Substitutions in a minibinder directed at FAM136A

The target was protein FAM136A from Protostomia: MADEAGARVQKAVESMIQDLDKSCLRRMQGDMHKCAARCCDDMTTTMEGVHRCIESCSEHLNRAQNQIQGELGNFHDRIQRCVMQCQDTVRDQVLPNTTDAEAAKYKTQFDTCVVKCADTHIELVPQLLKRMKEMLKKV

The starting binder had 77 residues: MFSSFFFRSRGNRLLQVVALLQIAFLFFVRLKQPGIDFLIEIAKSGGNDEKREKAAERFDEKVQKTVEEARELFEKV

The predicted pose of the binder on its target:
């Protein structure tokens, strides 16, 4: 069922993000807050100077979040293109004289194809996670 | 459903992006079955304007319902 396949994709992505949090993002967030606390210790600067200092503490985390957002977008785009190809395959087969039995077969063919798109892309999640961890080391 | 996850993640930018992308994907997938039904109905219509209009009305109703459900979820994120 397409709804169940969508749920499996969501669970895989959520687990990947939880891994990234525990392996990388939590530390970056902690570093950002420690950096911001040090900005507040400087009694020689202005209020605006403290504000700019605190904003600069977020640069690494912001870059990391932007890179992850881009990779998630690309991942979703790839699955959507796979599903669109499933639709195109059915479109290429449907004829004006299609019987009700053939129509039922096309619907099942499409659903099976969508499930395969989801499961194939879920299998790529470990590689995606590994690549994102490597990318975040350079942030 | 995704609603409790979305509410818990509202304060974290990355988790909000994940939630929005998953809502978009879920409803993208939910529209594909009605889209296949529509393609089959149009192919079988043989150019009959009444059949084509009925098929379009059924598809439009499904799309409108799905979009409203998605809008409600997006507005809460």
């Amino acid at each position: 069922m397409a709804d169940e396949a969508g749920a499996r994709v969501q669970k895989a992505v959520e687990s990947m993000i939880q891994d990234l949090d525990k392996s990388c993002l939590r530390r970056m967030q902690g570093d950002m807050h420690k950096c911001a606390a040090r900005c507040c210790d400087d009694m020689t600067t202005t209020m605006e100077g403290v504000h700019r200092c605190i904003e600069s503490c977020s640069e690494h985390l912001n870059r990391a979040q932007n890179q992850i957002q881009g990779e998630l977008g690309n991942f979703h785009d790839r699955i959507q293109r796979c599903v669109m190809q499933c639709q195109d395959t059915v479109r290429d087969q449907v004829l004006p004289n299609t019987t009700d039995a053939e129509a039922a077969k096309y619907k099942t063919q499409f659903d099976t194809c969508v499930v395969k798109c989801a499961d194939t892309h879920i299998e790529l999640v470990p590689q995606l996670l590994k690549r994102m961890k490597e990318m975040l080391k350079k942030v | 459903m995704f609603s409790s996850f979305f509410f818990r993640s509202r304060g974290n930018r990355l988790l909000q992006v994940v939630a929005l992308l998953q809502i978009a994907f879920l409803f993208f997938v939910r529209l594909k079955q009605p889209g296949i039904d529509f393609l089959i109905e149009i192919a079988k219509s043989g150019g009959n304007d009444e059949k084509r209009e009925k098929a379009a009305e059924r598809f439009d109703e499904k799309v409108q319902k799905t979009v409203e459900e998605a809008r409600e979820l997006f507005e809460k994120v």

The site ran along the target's helices and was occupied by the binder's second helix. Binder L14, V18 and L21 lay against target I68, I17 and L72 at one end. Binder F25 and F28 covered the middle, around target H76, I79, V83 and M84. Farther along, binder I36 met target V90 and F110, and binder D37 and K44 formed salt bridges with target K107 and D100, respectively.

All structures and binding outcomes described here were computed, not measured. Each trial altered the parent sequence, meaning the best design up to that point, and was compared with it.

1. L15F and L21F enlarged two binder leucines. L15 had grazed target I17, while L21 had rested against target L72 and H76. With both introduced, the predicted verdict for binding was severe impairment, and they were discarded. The variant could not be placed reliably on the target. A rigid ring may have crowded the space that L21 filled, although either substitution could have been responsible.

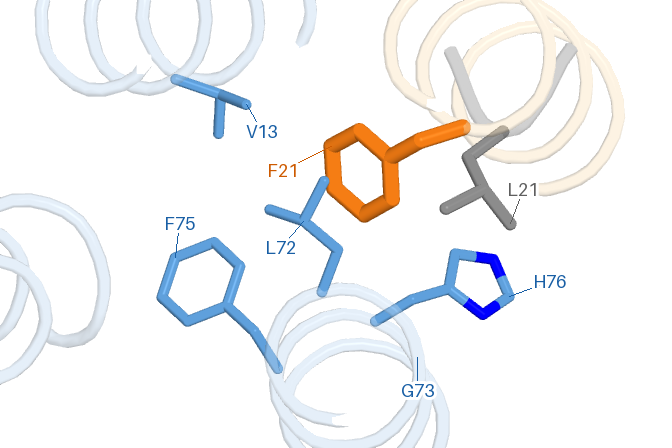
L21F is shown with the old side chain in gray, the new one in orange, and target residues including L72, G73 and H76 in blue. These views use one predicted model apiece and draw its polar contacts as dashes; the text counts only contacts that most of the models share.

2. L21V and F25L reduced two binder side chains a helical turn apart. L21 had touched target L72 and H76, and F25 had touched target V9, H76 and I79. Modelled binding after the change was reduced, so the parent sequence stayed. No dependable bound structure emerged. The smaller residues plausibly left this largely nonpolar surface underfilled, though their effects were not separated.

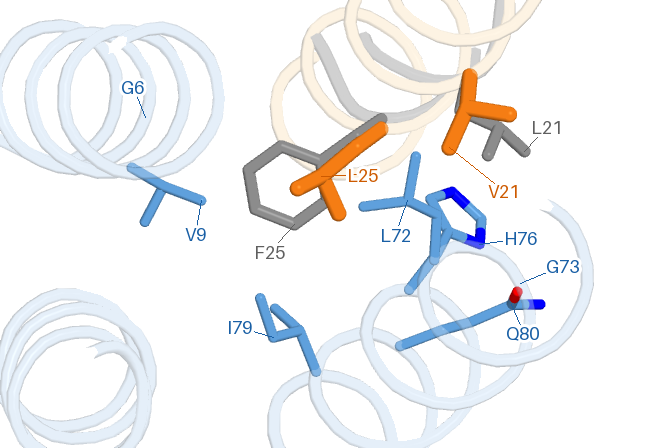
L21V and F25L are shown among target V9, L72, H76 and I79.

3. A24E put a carboxylate at a binder position that had made no consistent contact with the target. The variant was predicted to bind more weakly than the parent sequence and was dropped. Its placement was uncertain, so contacts offered no explanation. Position 24 lay beside binder L21, F25 and F28, where a charge might have been costly to shield from water.

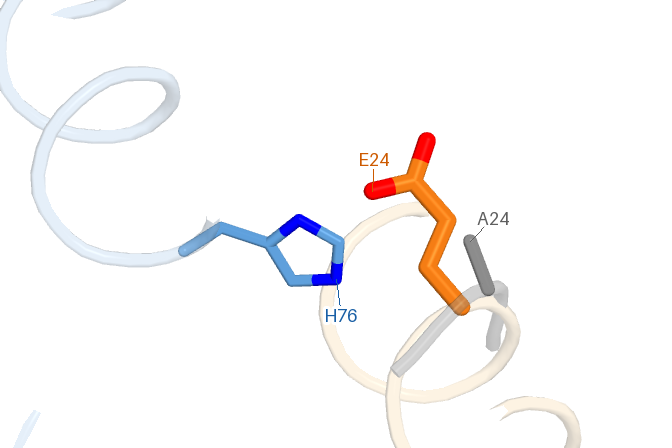
A24E is shown near target H76.

4. F28Y added a hydroxyl to the binder ring that lay against target Q80, V83 and M84, and G35M replaced a glycine that only brushed target Q87. The computed verdict on the pair was impaired binding, and neither was kept. No bound arrangement was clearly defined. Burial of the polar hydroxyl and crowding by methionine were both possible causes.

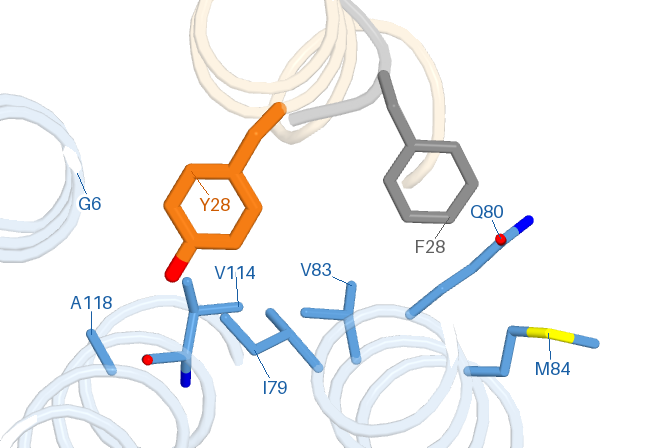
F28Y is shown with target residues including Q80, V83 and M84.

5. Q33R replaced a binder glutamine that had made only glancing contact with target K107, F110 and D111. Predicted binding after this substitution was greatly improved, and the variant became the parent sequence. R33 formed a salt bridge with target D111. Elsewhere, binder Q22 and F25 gained contacts with target V13 and Q80, and binder K44 gained a hydrogen bond to the backbone of target T98. Arginine's long side chain and broad guanidinium group probably reached the carboxylate in a geometry that also suited the rest of the helix.

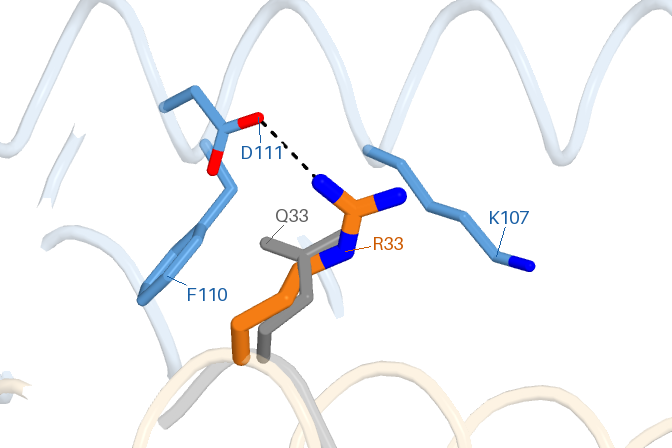
Q33R is shown with target K107, F110 and D111.

6. S3L changed a binder loop residue with no lasting target contact. It came with K44L, which removed a lysine that had paired with target D100, leaned on target T98 and hydrogen-bonded to its backbone. The variant was expected to bind far more weakly than the parent sequence and was rejected. It had no trustworthy position on the target. Leucine could supply neither polar interaction, making K44L the likelier cause, although this trial did not isolate it.

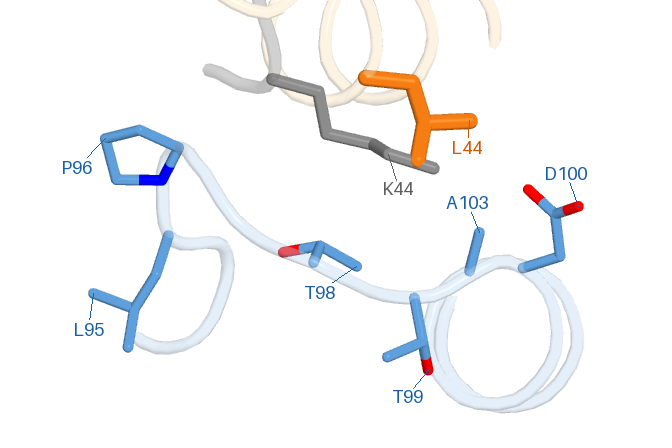
K44L is shown beside target P96, T98, T99 and D100.

7. K44E reversed the charge of the same binder lysine, the partner of target T98 and D100. With this substitution alone, the predicted verdict was severe impairment, and lysine was retained. E44 sat close to the similarly negative D100. Binder I40 and A43 lost contact with target V94, as did binder V29 with target A2. Exchanging attraction for repulsion probably loosened the helix, and both trials at position 44 were consistent with a need for positive charge.

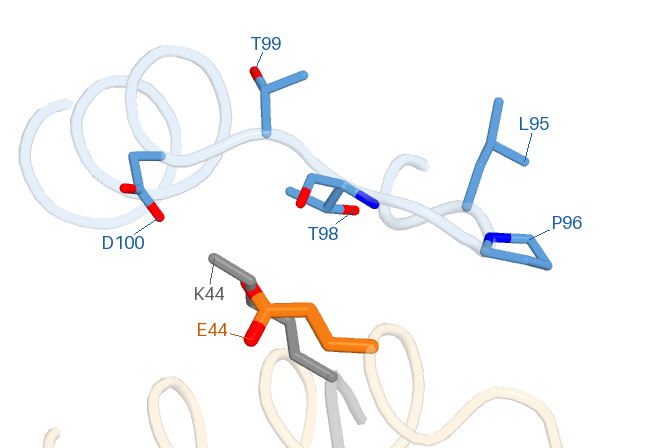
K44E is shown beside target L95, P96, T98 and D100.

8. R33K exchanged the binder arginine paired with target D111 for another positive residue. Computed binding afterward was greatly reduced, so arginine stayed. K33 still formed the salt bridge, but binder Q22 lost its contact with target V13 and its hydrogen bond to the backbone of target Q10, and binder V29 left target A2. New contacts with target Q87 and N97 did not compensate. Charge alone was apparently insufficient, and the shorter lysine may have reached D111 at the expense of the fit elsewhere.

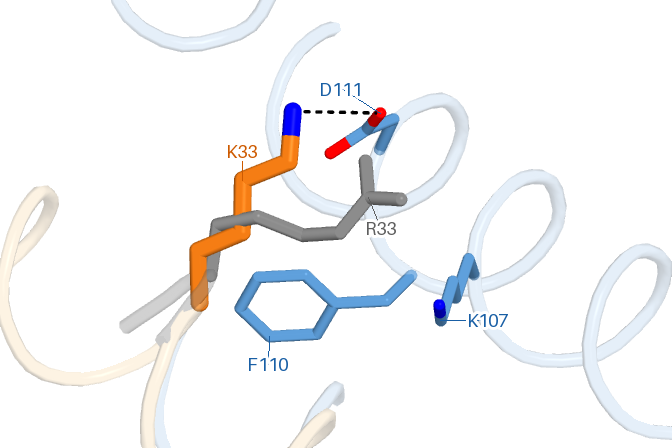
R33K is shown with target K107, F110 and D111.

9. S3L, at the binder loop position without a regular partner, was combined with K32A. Binder K32 had touched target V83 and F110 and hydrogen-bonded to target Q87. The variant was predicted to bind on par with the parent sequence and was not adopted. L3 found no partner, while A32 bonded to Q87 through its backbone. Binder R33 gained contact with F110, but binder D37 lost its salt bridge to target K107. The lysine side chain seemed dispensable, perhaps because gains offset losses.

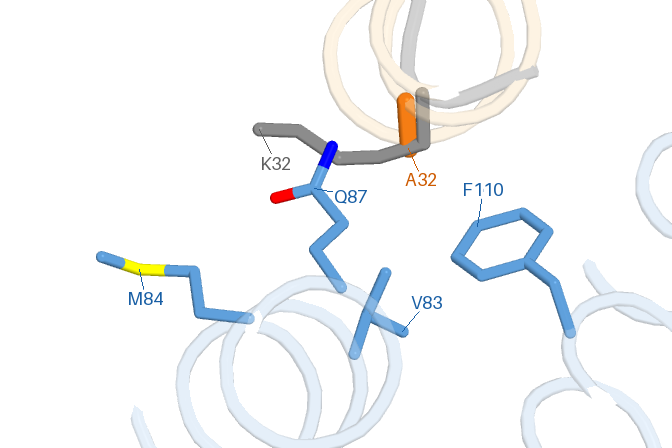
K32A is shown among target V83, M84, Q87 and F110.

10. S4Y, L26V and I36L were introduced together. Binder S4 had lacked a stable contact, L26 had lain against target G6, and I36 had touched target Q87, V90 and F110. The modelled verdict was impaired binding, and all three were discarded. Y4 merely grazed target E14, V26 no longer held against G6, and L36 kept V90 and F110 but lost Q87. Binder Q22 also lost hydrogen bonds to target Q10 and H76. Poorer packing at 26 or 36 was a reasonable explanation, but no single substitution could be blamed.

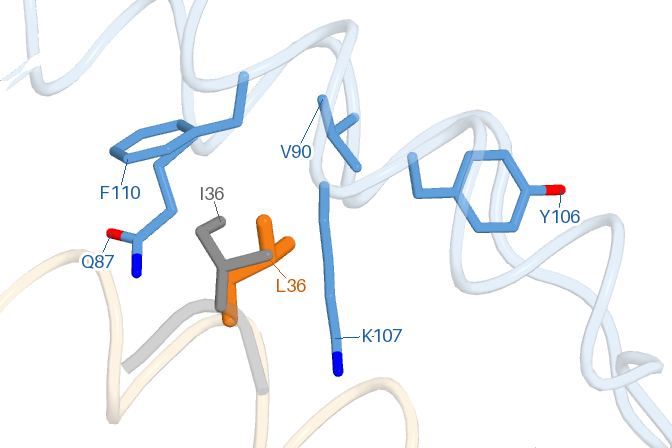
I36L is shown with target residues including Q87, V90 and F110.

11. F2N replaced a binder loop residue that had no persistent contact, and V17L lengthened a side chain resting on target Q69. Predicted binding after the two substitutions was essentially unchanged, and the parent sequence stood. N2 remained unengaged and L17 still met Q69, although binder L14 lost contact with target Q65 and binder Q22 lost its hydrogen bond to target H76. Both substituted positions appeared tolerant in this arrangement.

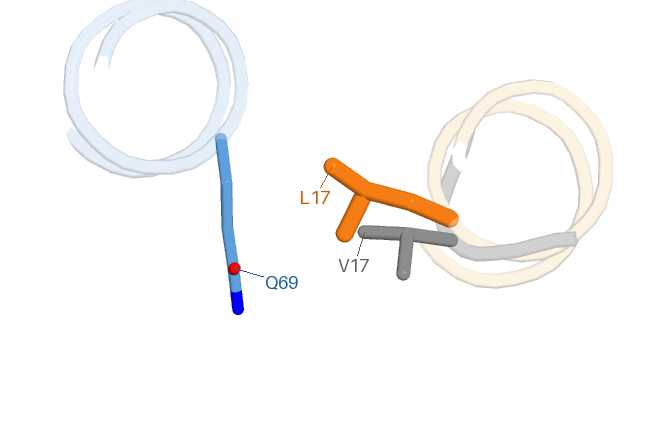
V17L is shown against target Q69.

12. L39Q placed a polar amide where the binder's leucine had leaned on target R91. The variant was expected to bind about as well as the parent sequence and was not carried forward. Q39 only skimmed target Q87, R91 and V94. Binder K32 gained packing against Q87, while binder K44 lost its hydrogen bond to target T98. The leucine's contact with R91 had probably contributed little.

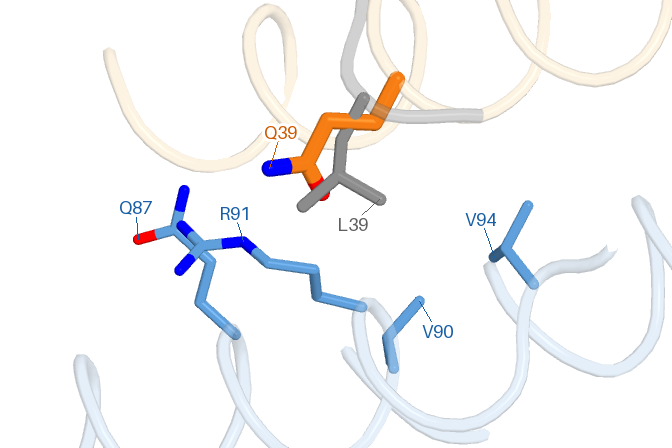
L39Q is shown near target Q87, V90, R91 and V94.

13. K32A, L39D and A43V altered the later turns of the binder's second helix. K32 had engaged target V83, Q87 and F110, L39 had touched target R91, and A43 had touched target V94. With all three introduced, the predicted verdict was improvement, and the variant became the parent sequence. A32 kept contact with F110, D39 formed a salt bridge with R91, and V43 spread across target V94, L95 and P96. The binder shifted, bringing its L14 and L15 onto target I17 while its V18 moved off. The new charge pair and fuller coverage of the target loop may each have helped, but their shares were unresolved.

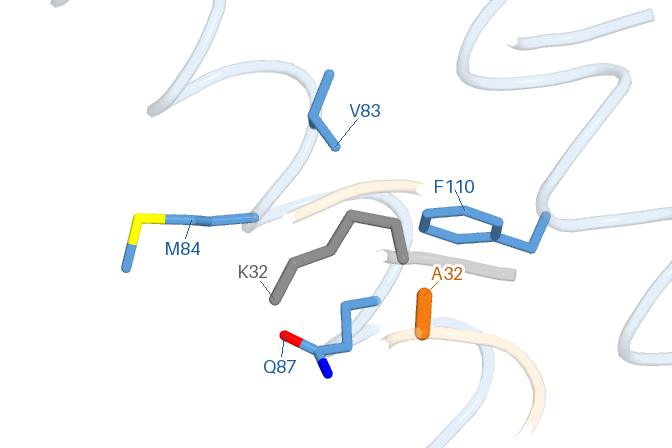
K32A is shown with target V83, M84, Q87 and F110.

14. F28L removed the binder ring lying on target V83 and M84, and A32Q lengthened the residue beside target F110. Modelled binding after these substitutions was reduced, and both were dropped. L28 touched target Q80 and V83 but not M84, while Q32 kept F110 and added hydrogen bonds to target Q87. Binder Q22 and I40 lost contact with target G6 and T98. The added bonds may have failed to repay the loss of aromatic packing, though Q32 could itself have been unfavorable.

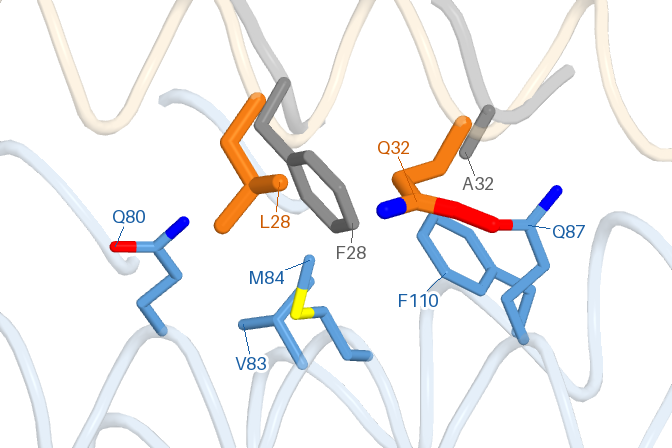
F28L and A32Q are shown with target Q80, V83, M84, Q87 and F110.

15. G35E added an acid where the binder had no regular contact, and D39V removed the acid paired with target R91. The variant was predicted to bind more strongly than the parent sequence and replaced it. E35 hydrogen-bonded to target Q87, whereas V39 only brushed target R91 and V94. The binder shifted again. Its L14 and L15 left target I17, its F5 settled on target E14 and I17, and its S3 hydrogen-bonded to E14. The R91 salt bridge was therefore not essential. The gain might have come from the new contacts or from replacing glycine with a residue better suited to a helix, but neither substitution was tested alone.

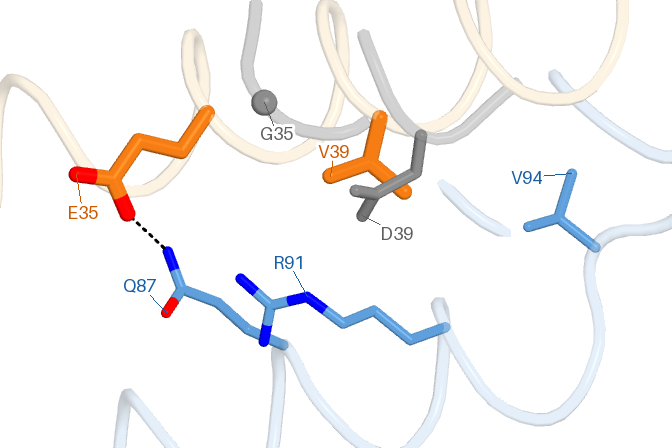
G35E and D39V are shown near target Q87, R91 and V94.

16. S3L removed the binder hydroxyl that now bonded to target E14. The computed verdict for binding was no appreciable change, and serine stayed. L3 made no lasting contact, binder F5 lost target E14 and I17, and binder L26 lost target G6. That these losses cost so little suggested that the contacts near the binder's amino terminus were secondary.

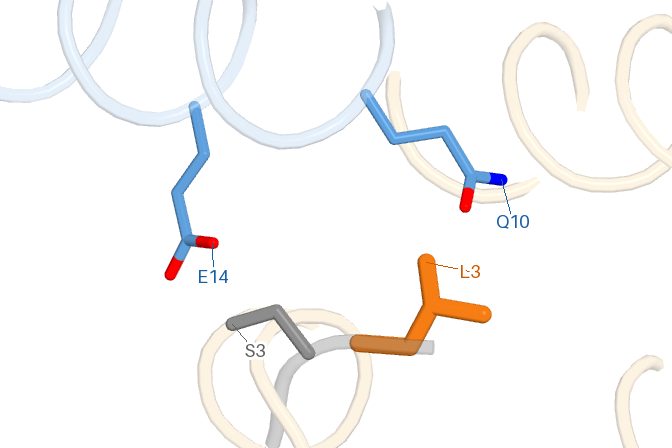
S3L is shown near target Q10 and E14.

17. S4Y placed a large ring in the binder's first helix, where serine had no consistent target partner. Predicted binding afterward was about the same, and the parent sequence was kept. Y4 also found no partner, and binder F6 lost contact with target E14. The ring presumably lay too far from the target to matter.

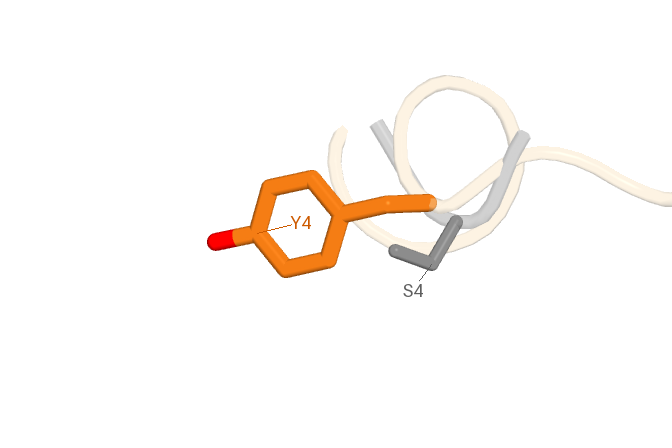
S4Y is shown with no target residue close enough to be drawn.

18. V17L, this time alone, extended the binder side chain touching target Q69. The variant was expected to bind on par with the parent sequence and was not adopted. L17 kept the Q69 contact. Binder L21 gained target H76 and binder R30 formed a salt bridge with target D3, while binder F5 lost target I17. As in trial 11, either aliphatic residue seemed adequate against the glutamine.

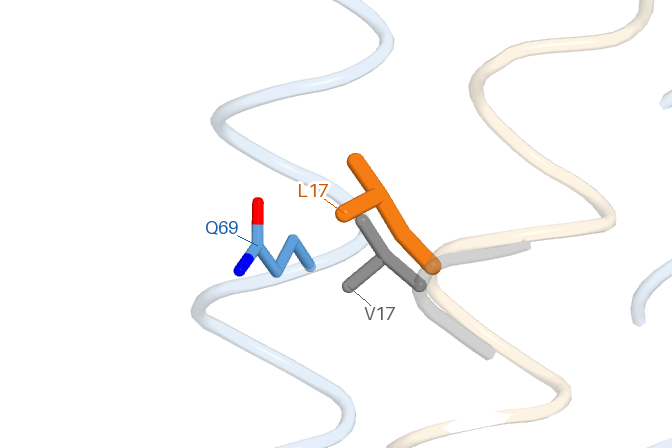
V17L is shown beside target Q69.

The best design came from trial 15 and was predicted to bind far better than the starting binder, with a confidently modelled interface. It carried K32A, Q33R, G35E, L39V and A43V: MFSSFFFRSRGNRLLQVVALLQIAFLFFVRLARPEIDFVIEIVKSGGNDEKREKAAERFDEKVQKTVEEARELFEKV

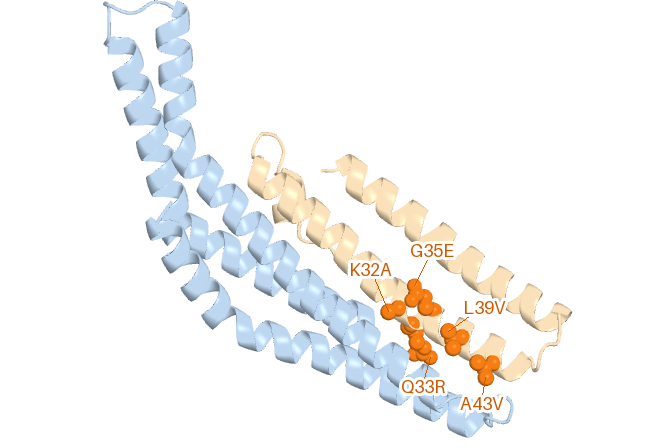
The final complex is shown with the target in pale blue, the binder in pale orange, and side chains that differ from the start as orange spheres.

The predictions favored a long binder helix with two positive anchors, arginine at 33 against target D111 and lysine at 44 against target D100 and the T98 backbone. These had the clearest support from single substitutions. They also favored keeping the hydrophobic face formed by binder L21, F25, L26, F28 and I36, which covered target residues including G6, L72, I79, V83, M84, V90 and F110, although that evidence came from combined substitutions. Small alanine at 32, glutamate at 35 near target Q87, and valine at 43 against the target's V94 to P96 loop each belonged to a favorable combination. Binder positions 2, 3, 4, 17 and 39 appeared permissive.

The predictions disfavored lysine in place of R33, loss of the positive charge at 44, an acid at 24, and combinations that enlarged, trimmed or reshaped the hydrophobic face. A salt bridge or hydrogen bond did not by itself ensure better predicted binding, and seemed to help most when the rest of the helix stayed well seated.